# Side-chain replacements in a nanobody against a MarR family regulator

A leucine in a helix near the N-terminus of the target, a MarR family transcriptional regulator from Candidatus Bathyarchaeota, lay at the centre of the modelled site, ringed by nonpolar side chains of the starting nanobody. All structures and binding effects were computed, and none was measured.

Target sequence: MEDLRRNALWLILVETARSLPMYKHHKAYVRDSVLPEEPEVSAEDLAHRLEMPLGEALVILAELRDGGAD

Starting nanobody: QVQLVESGGGSVQAGGSLRLSCAASGSLLSNDLMGWFRQAPGKEREGVAALLTAVGSAYYANSVKGRFTVSLDNAKNTVYLQMNSLKPEDTALYYCAAFEIDDDKGTLKIVQAYWGQGTQVTVSA

The two are predicted to dock like this:
């Protein structure tokens, strides 16, 4: 697991994303409905398609792809 | 290929303001994560403010929300940190940093990191 998770700027994005009202719902949807069919979906595509901030999409994908570290 | 140079540090009384600058020699136009860190003596380095350069979105540590503002001037390749309502607890060496992130369809990674040398901010009670 390389340095992204320990990067303090990344942690600020994570804290912000997790505070968004739809974060848990978006994450569950991506985990259960998007990744099984599109394991290589980009954060940009996800953000556009689900109408969420790019920062939220980046965080959700990183969390789900890096072994589910919450 | 990117060099970052901070400036604008100094001493100020509590309640005062300072503006830090981080000038980049090179392109900041990719989907970079960049912003400001700080480290006080005897403490771990912490993140202060982050910027997703592609969309201009700014994010802040809870300890500085409402007091600090980060911005980007693309024409000058310069990121600013406006610090208002400064407190003695803000005393630290402030670093600018930029991270190139690769979104290679399965893994998001930092593929390049650039750091400035730091600029000192001292806030007197």
């Amino acid at each position: 697991m390389e340095d992204l998770r320990r990067n303090a700027l990344w942690l600020i994005l994570v804290e912000t994303a997790r505070s968004l009202p739809m974060y848990k719902h978006h994450k569950a949807y991506v985990r259960d409905s998007v990744l099984p069919e599109e394991p290589e979906v980009s954060a940009e595509d996800l953000a556009h398609r689900l109408e969420m901030p790019l920062g939220e999409a980046l965080v959700i994908l990183a969390e789900l792809r890096d072994g589910g570290a919450d | 290929q990117v060099q970052l140079v901070e400036s604008g540090g100094g001493s100020v009384q509590a309640g005062g303001s300072l503006r830090l600058s981080c000038a980049a020699s090179g392109s900041l136009l990719s989907n970079d994560l960049m912003g400001w860190f700080r480290q006080a003596p005897g403490k771990e380095r912490e993140g202060v403010a982050a910027l997703l350069t592609a969309v201009g979105s700014a994010y802040y540590a809870n300890s500085v929300k409402g007091r600090f503002t980060v911005s980007l001037d693309n024409a000058k390749n310069t990121v600013y940190l406006q610090m208002n309502s400064l407190k003695p607890e803000d005393t630290a060496l402030y670093y600018c940093a930029a991270f190139e992130i690769d979104d290679d369809k399965g893994t998001l990674k930092i593929v390049q990191a650039y750091w400035g040398q730091g600029t000192q901010v001292t806030v007197s009670a």

That leucine, target L9, touched binder L33 in CDR1, F37 in the framework, A50 in CDR2 and F99 in CDR3. Numbering runs sequentially along each chain, without an antibody scheme, and residues belong to the binder unless marked as the target's. Each design was compared with its parent sequence, the best up to that point.

## L108->T

L108 in CDR3 rested against target L4, W10 and L58. Its replacement by threonine was predicted to strengthen binding and was kept. T108 touched target A62 instead, I101 reached target W10, and D103 met target L58 and made a backbone hydrogen bond to target R65. The smaller residue may have let the loop settle differently.

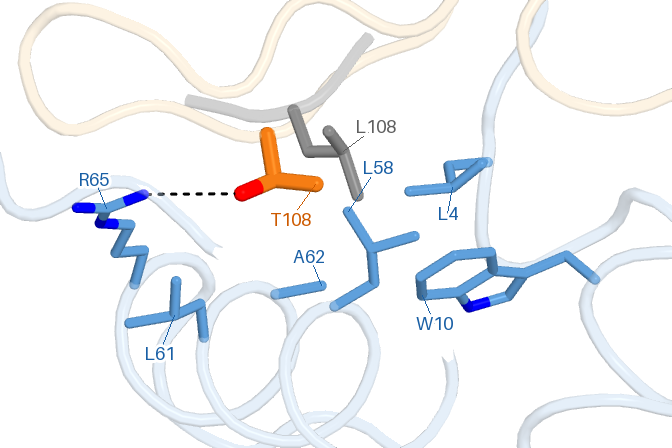
L108->T, with the old side chain gray, the new one orange, and target L4, W10, L58, A62 and R65 blue. Each close-up shows one of several predicted models, with close polar atoms joined by dashes; the text counts only contacts that most of the models share.

## D32->Y and D102->E

Neither D32 in CDR1 nor D102 in CDR3 held a lasting contact with the target. Computed binding went up sharply, and this design became the parent sequence. The new side chains also stayed free, but D103 met target A43, D104 met target S42, and the T107 backbone hydrogen-bonded to target R65. The effect was presumably indirect and could not be assigned to either replacement.

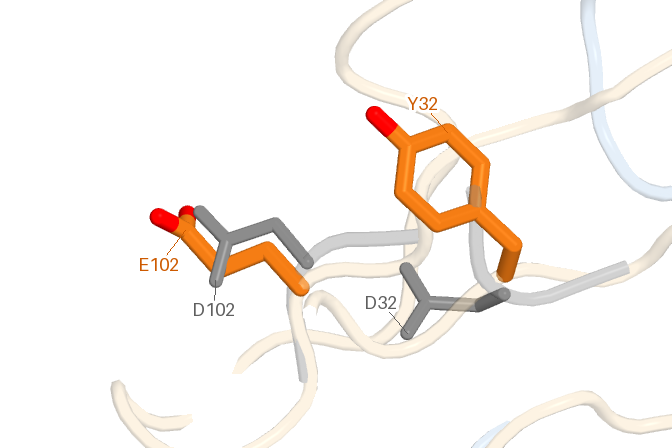
D32->Y and D102->E, with no target residue near enough to draw.

## L52->F and T107->R

L52 in CDR2 lay against target L13, L54 and L58, while T107 in CDR3 bonded to target R65 through its backbone. The pair was predicted to weaken binding. F52 kept the same partners and R107 formed a salt bridge with target D66, but the binder shifted. Lost hydrogen bonds to target E15 and A43 may have outweighed the gain.

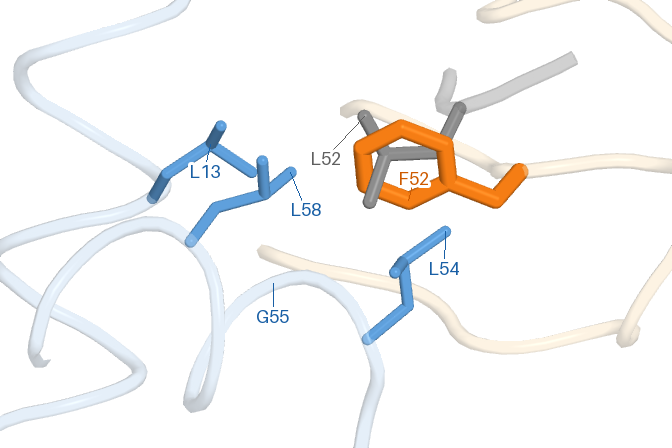
L52->F beside target L13, L54, G55 and L58.

## M34->I and T108->V

M34 in CDR1 grazed target L9, and T108 touched target A62 and hydrogen-bonded to target R65. By the model, this design was far less likely to bind, and it could not be placed reliably. Valine resembles threonine in shape but lacks its hydroxyl, a possible cause that was not separated from M34->I.

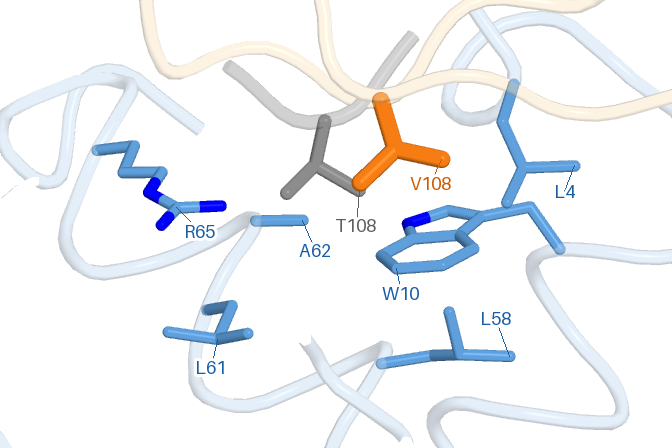
T108->V among target L4, W10, L58, A62 and R65.

## T107->I and I110->T

In CDR3, T107 made its backbone bond to target R65, and I110 nestled against target E2, L4 and N7. Computed binding fell steeply, leaving no dependable structure of the complex. A smaller, polar residue at 110 may have covered target L4 poorly.

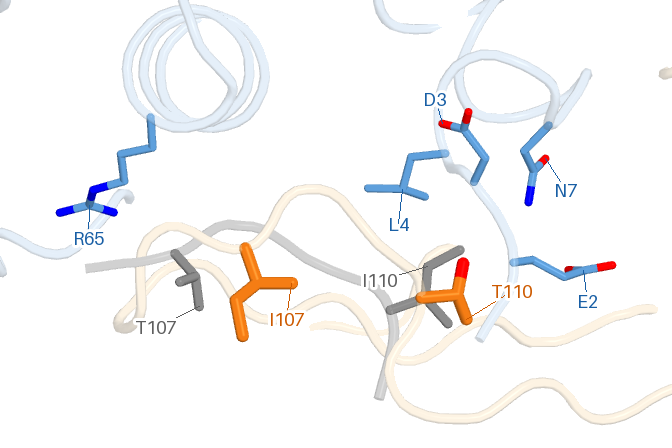
I110->T and T107->I with target E2, D3, L4, N7 and R65.

## L33->V, L52->F, K109->D and I110->V

L33 touched target L9 and W10, and L52 touched target L13, L54 and L58. In CDR3, K109 brushed target L4 while I110 met target E2, L4 and N7. Together the replacements were predicted to diminish binding. F52 added target G55 and D109 reached target M1, but V33 lost target W10, A50 left target L9, and N62 lost its bond to target E15. Looser packing around target L9 was a plausible cause.

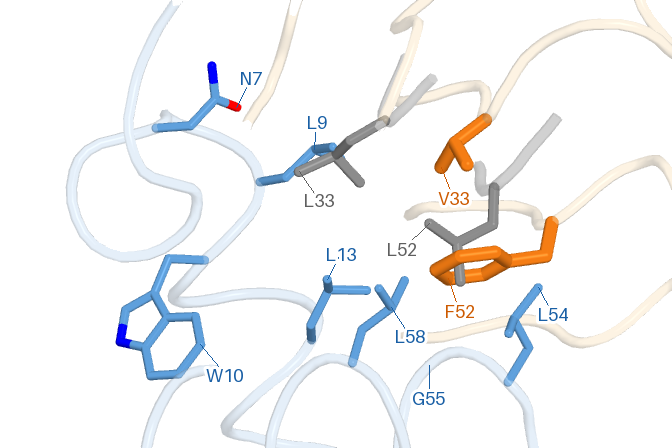
L52->F and L33->V with target L9, W10, L13, L54 and L58.

## A50->H, T108->R and K109->F

A50 sat against target L9, T108 engaged target A62 and R65, and K109 skimmed target L4. Predicted binding dropped greatly, and the model found no trustworthy arrangement. Larger residues at 50 and 108 could have crowded the interface.

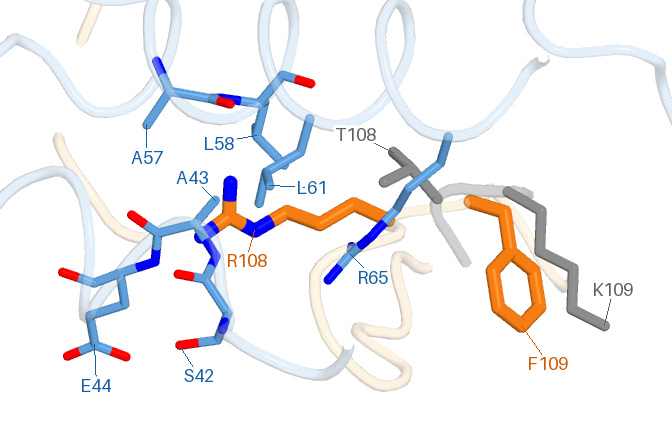
T108->R and K109->F, laid onto the parent's pose, near target S42, A43, E44, L58 and R65.

## L33->F, D104->F and G106->R

L33 contacted target L9 and W10. In CDR3, D104 touched target S42 and G106 lay just within reach of target P39, E40 and R65. This design was much less likely to bind, by the model, and its placement was uncertain. Every replacement added bulk, but no contacts were available to show which mattered.

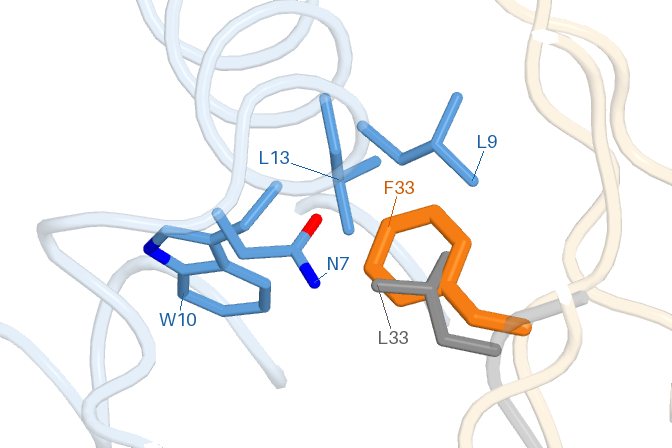
L33->F beside target N7, L9, W10 and L13.

## D103->E and K105->G

D103 in CDR3 touched target S42, A43 and L58, with hydrogen bonds to target A43 and R65, while K105 grazed target E40. Computed binding went down markedly. E103 gained a salt bridge to target R65, yet T107 and T108 lost their hydrogen bonds to that arginine. The longer acid or the flexible glycine may have unsettled the loop.

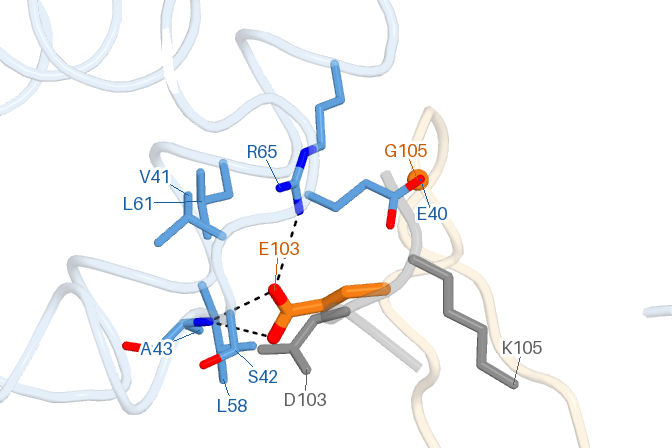
D103->E and K105->G with target E40, S42, A43, L58 and R65.

## V55->D, I101->L and T107->R

V55 in CDR2 leaned on target L54, I101 in CDR3 brushed target L4 and L58, and T107 bonded to target R65. The combination was predicted to boost binding and became the parent sequence. In a shifted pose, D55 and Y59 hydrogen-bonded to the backbone of target L54 and G55, respectively, and R107 paired with target D66. That salt bridge and the Y59 bond had also appeared in the weaker design with L52->F, so the accompanying replacements probably mattered.

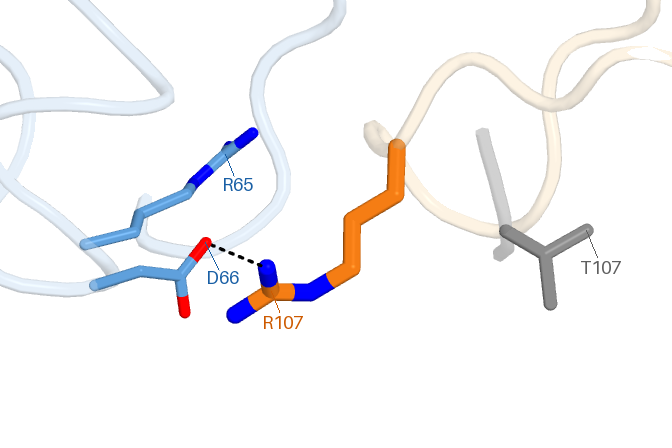
T107->R near target R65 and D66, with the old binder laid onto the new pose.

## D55->H and R107->E

D55 bonded to the backbone of target L54, and R107 lay along target R65 while pairing with target D66. These replacements were predicted to weaken binding greatly. H55 kept the contact without the hydrogen bond, and E107 set a negative charge beside target D66, probably turning attraction into repulsion.

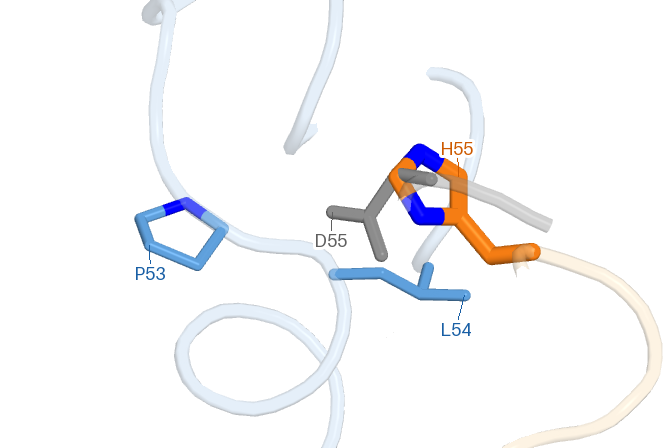
D55->H beside target P53 and L54.

## D55->I, A58->S and E102->K

D55 held its bond to target L54, A58 in CDR2 skimmed target T16, and E102 had no stable partner. A large fall in computed binding followed. I55 still touched target L54, but its side chain could not hydrogen-bond, and Y59 and Y60 lost their hold on target I12 and T16, respectively. Loosening around CDR2 was a likely explanation.

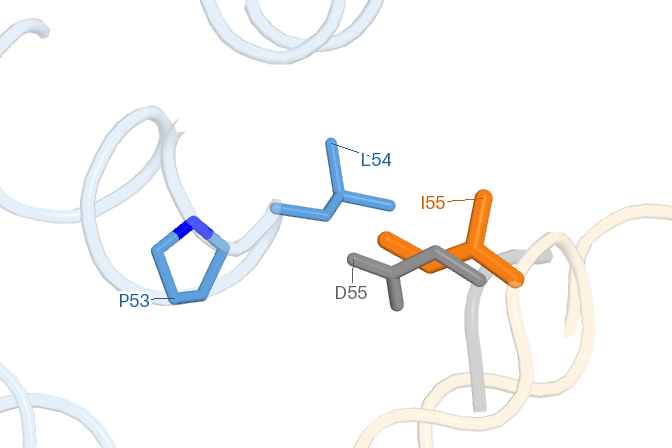
D55->I next to target P53 and L54.

## S57->T, E102->Y and I110->A

S57 in CDR2 lightly touched target P53, L54 and G55, and E102 was free. I110 covered target L4 and N7 and shared a backbone hydrogen bond with target E2. The design was less likely to bind, by the model. A110 touched only target M1, and the binder moved, breaking the D55 and Y59 hydrogen bonds despite a new salt bridge from K105 to target E40. Alanine may have been too short to anchor CDR3.

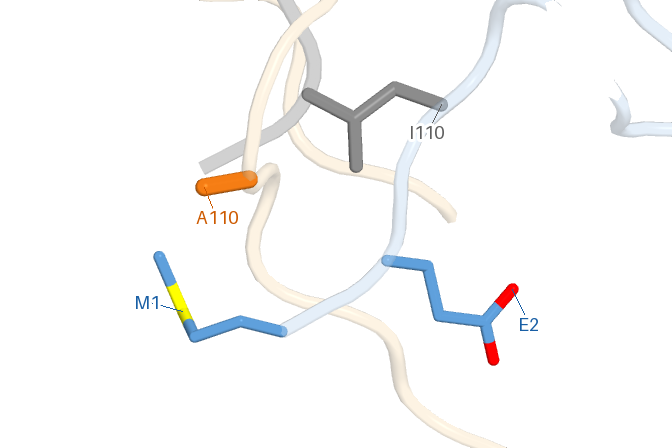
I110->A near target M1 and E2, with the old binder laid onto the new pose.

## L52->Y, L101->K, E102->W and D103->H

L52 rested on target L54 and L58, L101 grazed target L4, D103 grazed target S42, and E102 had no partner. Computed binding decreased sharply. W102 reached target M1 and H103 bonded to target E44, but Y52 lost target L58, and G106 and R107 let go of target R65. The new contacts apparently did not compensate.

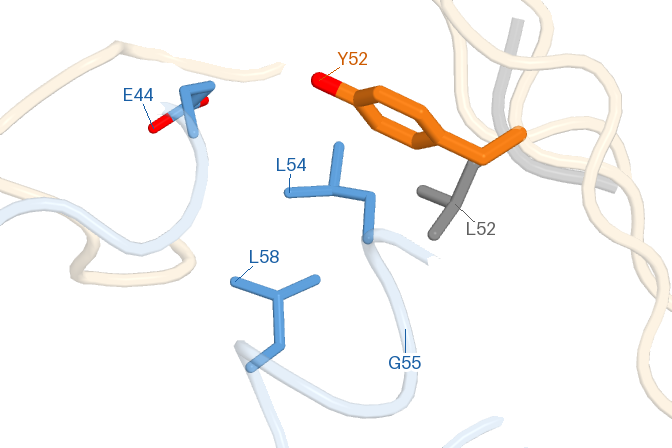
L52->Y with target E44, L54, G55 and L58.

## G35->I

G35 in CDR1 made only glancing contact with target L9. This single replacement was predicted to diminish binding severely. I35 pressed on that leucine, while A50 lost it and F99 lost target N7. Glycine, having no side chain, probably left the space that target L9 needed.

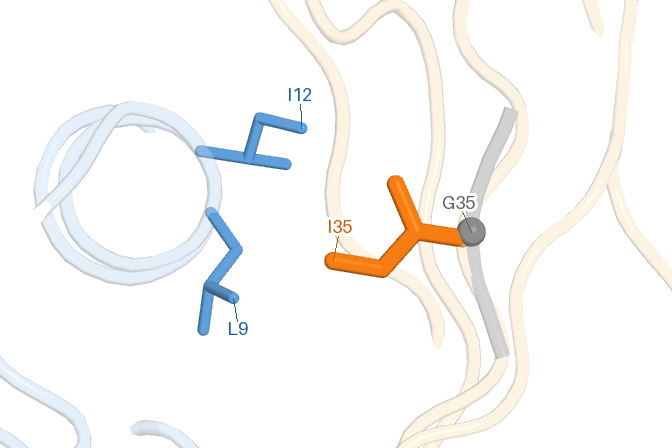
G35->I beside target L9 and I12.

## L29->S, K105->G, T108->V and Q112->D

K105 touched target E40 and T108 touched target L4 and L58, whereas L29 in CDR1 and Q112 in CDR3 had no regular partners. The model rated this design far less likely to bind. G105 lost target E40, V108 lost target L58, and R107 came off target R65, suggesting a looser grip by CDR3.

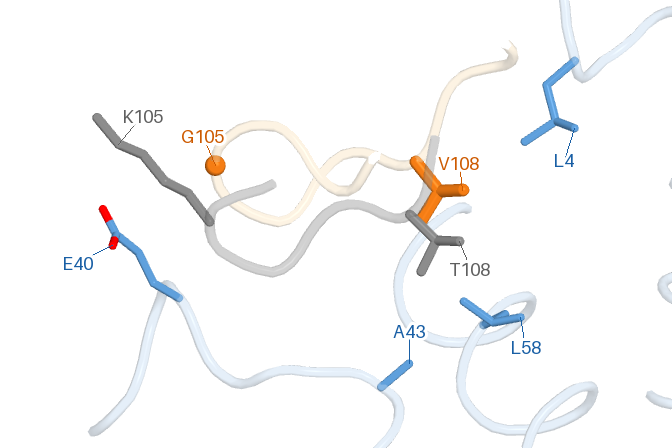
T108->V and K105->G with target L4, E40, A43 and L58.

## A50->F

The small side chain of A50 lay against target L9. With phenylalanine there, computed binding went down steeply and no reliable complex emerged. The ring probably filled room needed by the target helix, consistent with the earlier design containing A50->H.

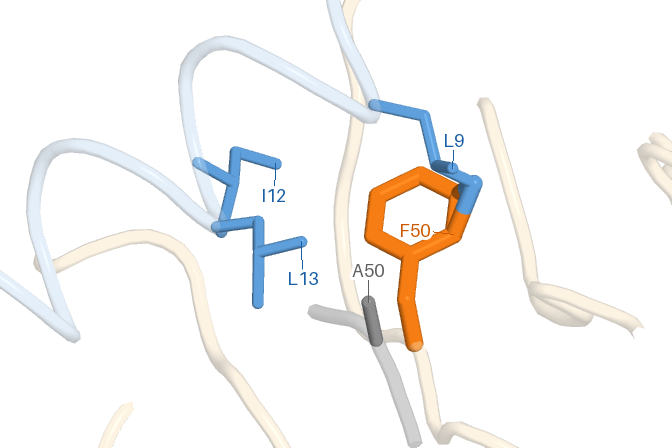
A50->F near target L9, I12 and L13.

## L52->F, E100->R, D104->V and K105->R

L52 contacted target L54 and L58. In CDR3, E100 had no lasting contact, D104 brushed target M1, and K105 touched target E40. This set was predicted to strengthen binding and was carried forward. F52 extended to target L13 and G55, R105 stayed on target E40, and K109 formed a salt bridge with target D3, although R107 approached the like-charged target R5. Wider nonpolar coverage and a less acidic CDR3 may both have helped. F52 could not take sole credit, having also appeared in two designs with lower computed binding.

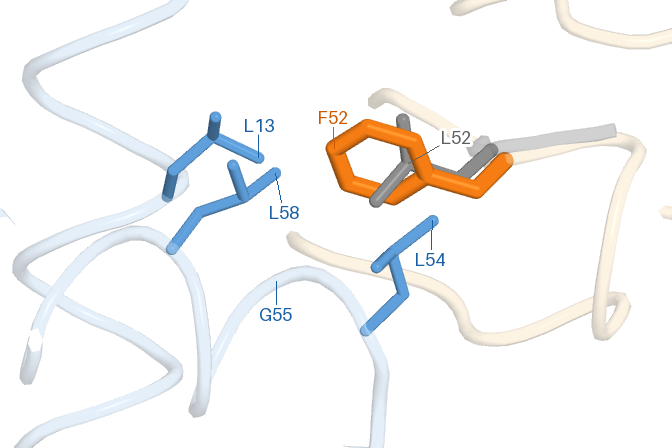
L52->F among target L13, L54, G55 and L58.

## Y59->W, G106->F and I110->A

Y59 in CDR2 lay across target I12, L13 and T16 and bonded to the backbone of target G55. The G106 backbone bonded to target R65, and I110 engaged target E2, L4 and N7. The replacements were predicted to weaken binding substantially. The binder shifted, W59 and F106 lost those hydrogen bonds, and A110 scarcely reached the target. Disturbing several anchors at once probably explained the fall.

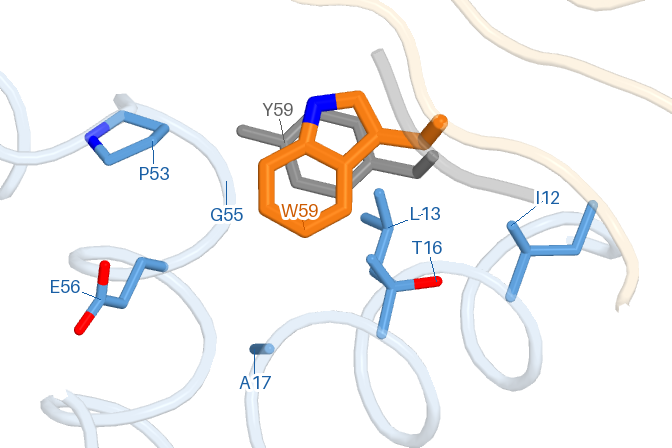
Y59->W with target I12, L13, T16, A17 and G55.

## The resulting nanobody

The best design combined D32->Y, L52->F, V55->D, E100->R, I101->L, D102->E, D104->V, K105->R, T107->R and L108->T. It was predicted to bind far better than the starting nanobody, with a confidently modelled interface.

Final sequence: QVQLVESGGGSVQAGGSLRLSCAASGSLLSNYLMGWFRQAPGKEREGVAALFTADGSAYYANSVKGRFTVSLDNAKNTVYLQMNSLKPEDTALYYCAAFRLEDVRGRTKIVQAYWGQGTQVTVSA

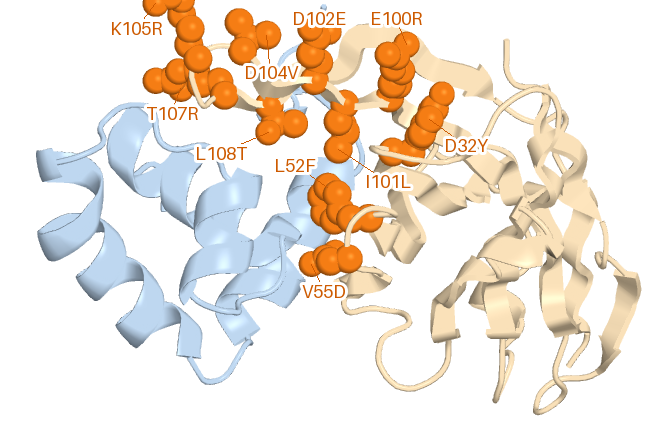
The whole final complex, with the target pale blue, the binder pale orange, and side chains that differ from the start as orange spheres.

## What the predictions favored

The predictions favored a nonpolar cradle for target L9, built from L33, F37 and F99 and kept open by small residues at 35 and 50. Beside it, they favored leucine or phenylalanine at 52 against target L54 and L58, with aspartate at 55 and tyrosine at 59 hydrogen-bonding to the target backbone.

In CDR3, the preferred pattern was a basic residue at 105 near target E40, glycine at 106 beside target R65, arginine at 107 for target D66, threonine at 108, lysine at 109 for target D3, and isoleucine at 110 over target L4 and N7.

Bulk at 35 or 50 was the clearest thing to avoid, since single replacements isolated it. An acid at 107, glycine at 105, valine at 108, a large residue at 106, a smaller one at 110 and loss of aspartate at 55 all accompanied weaker predicted binding, but only in combination with other replacements, so those cautions were less certain.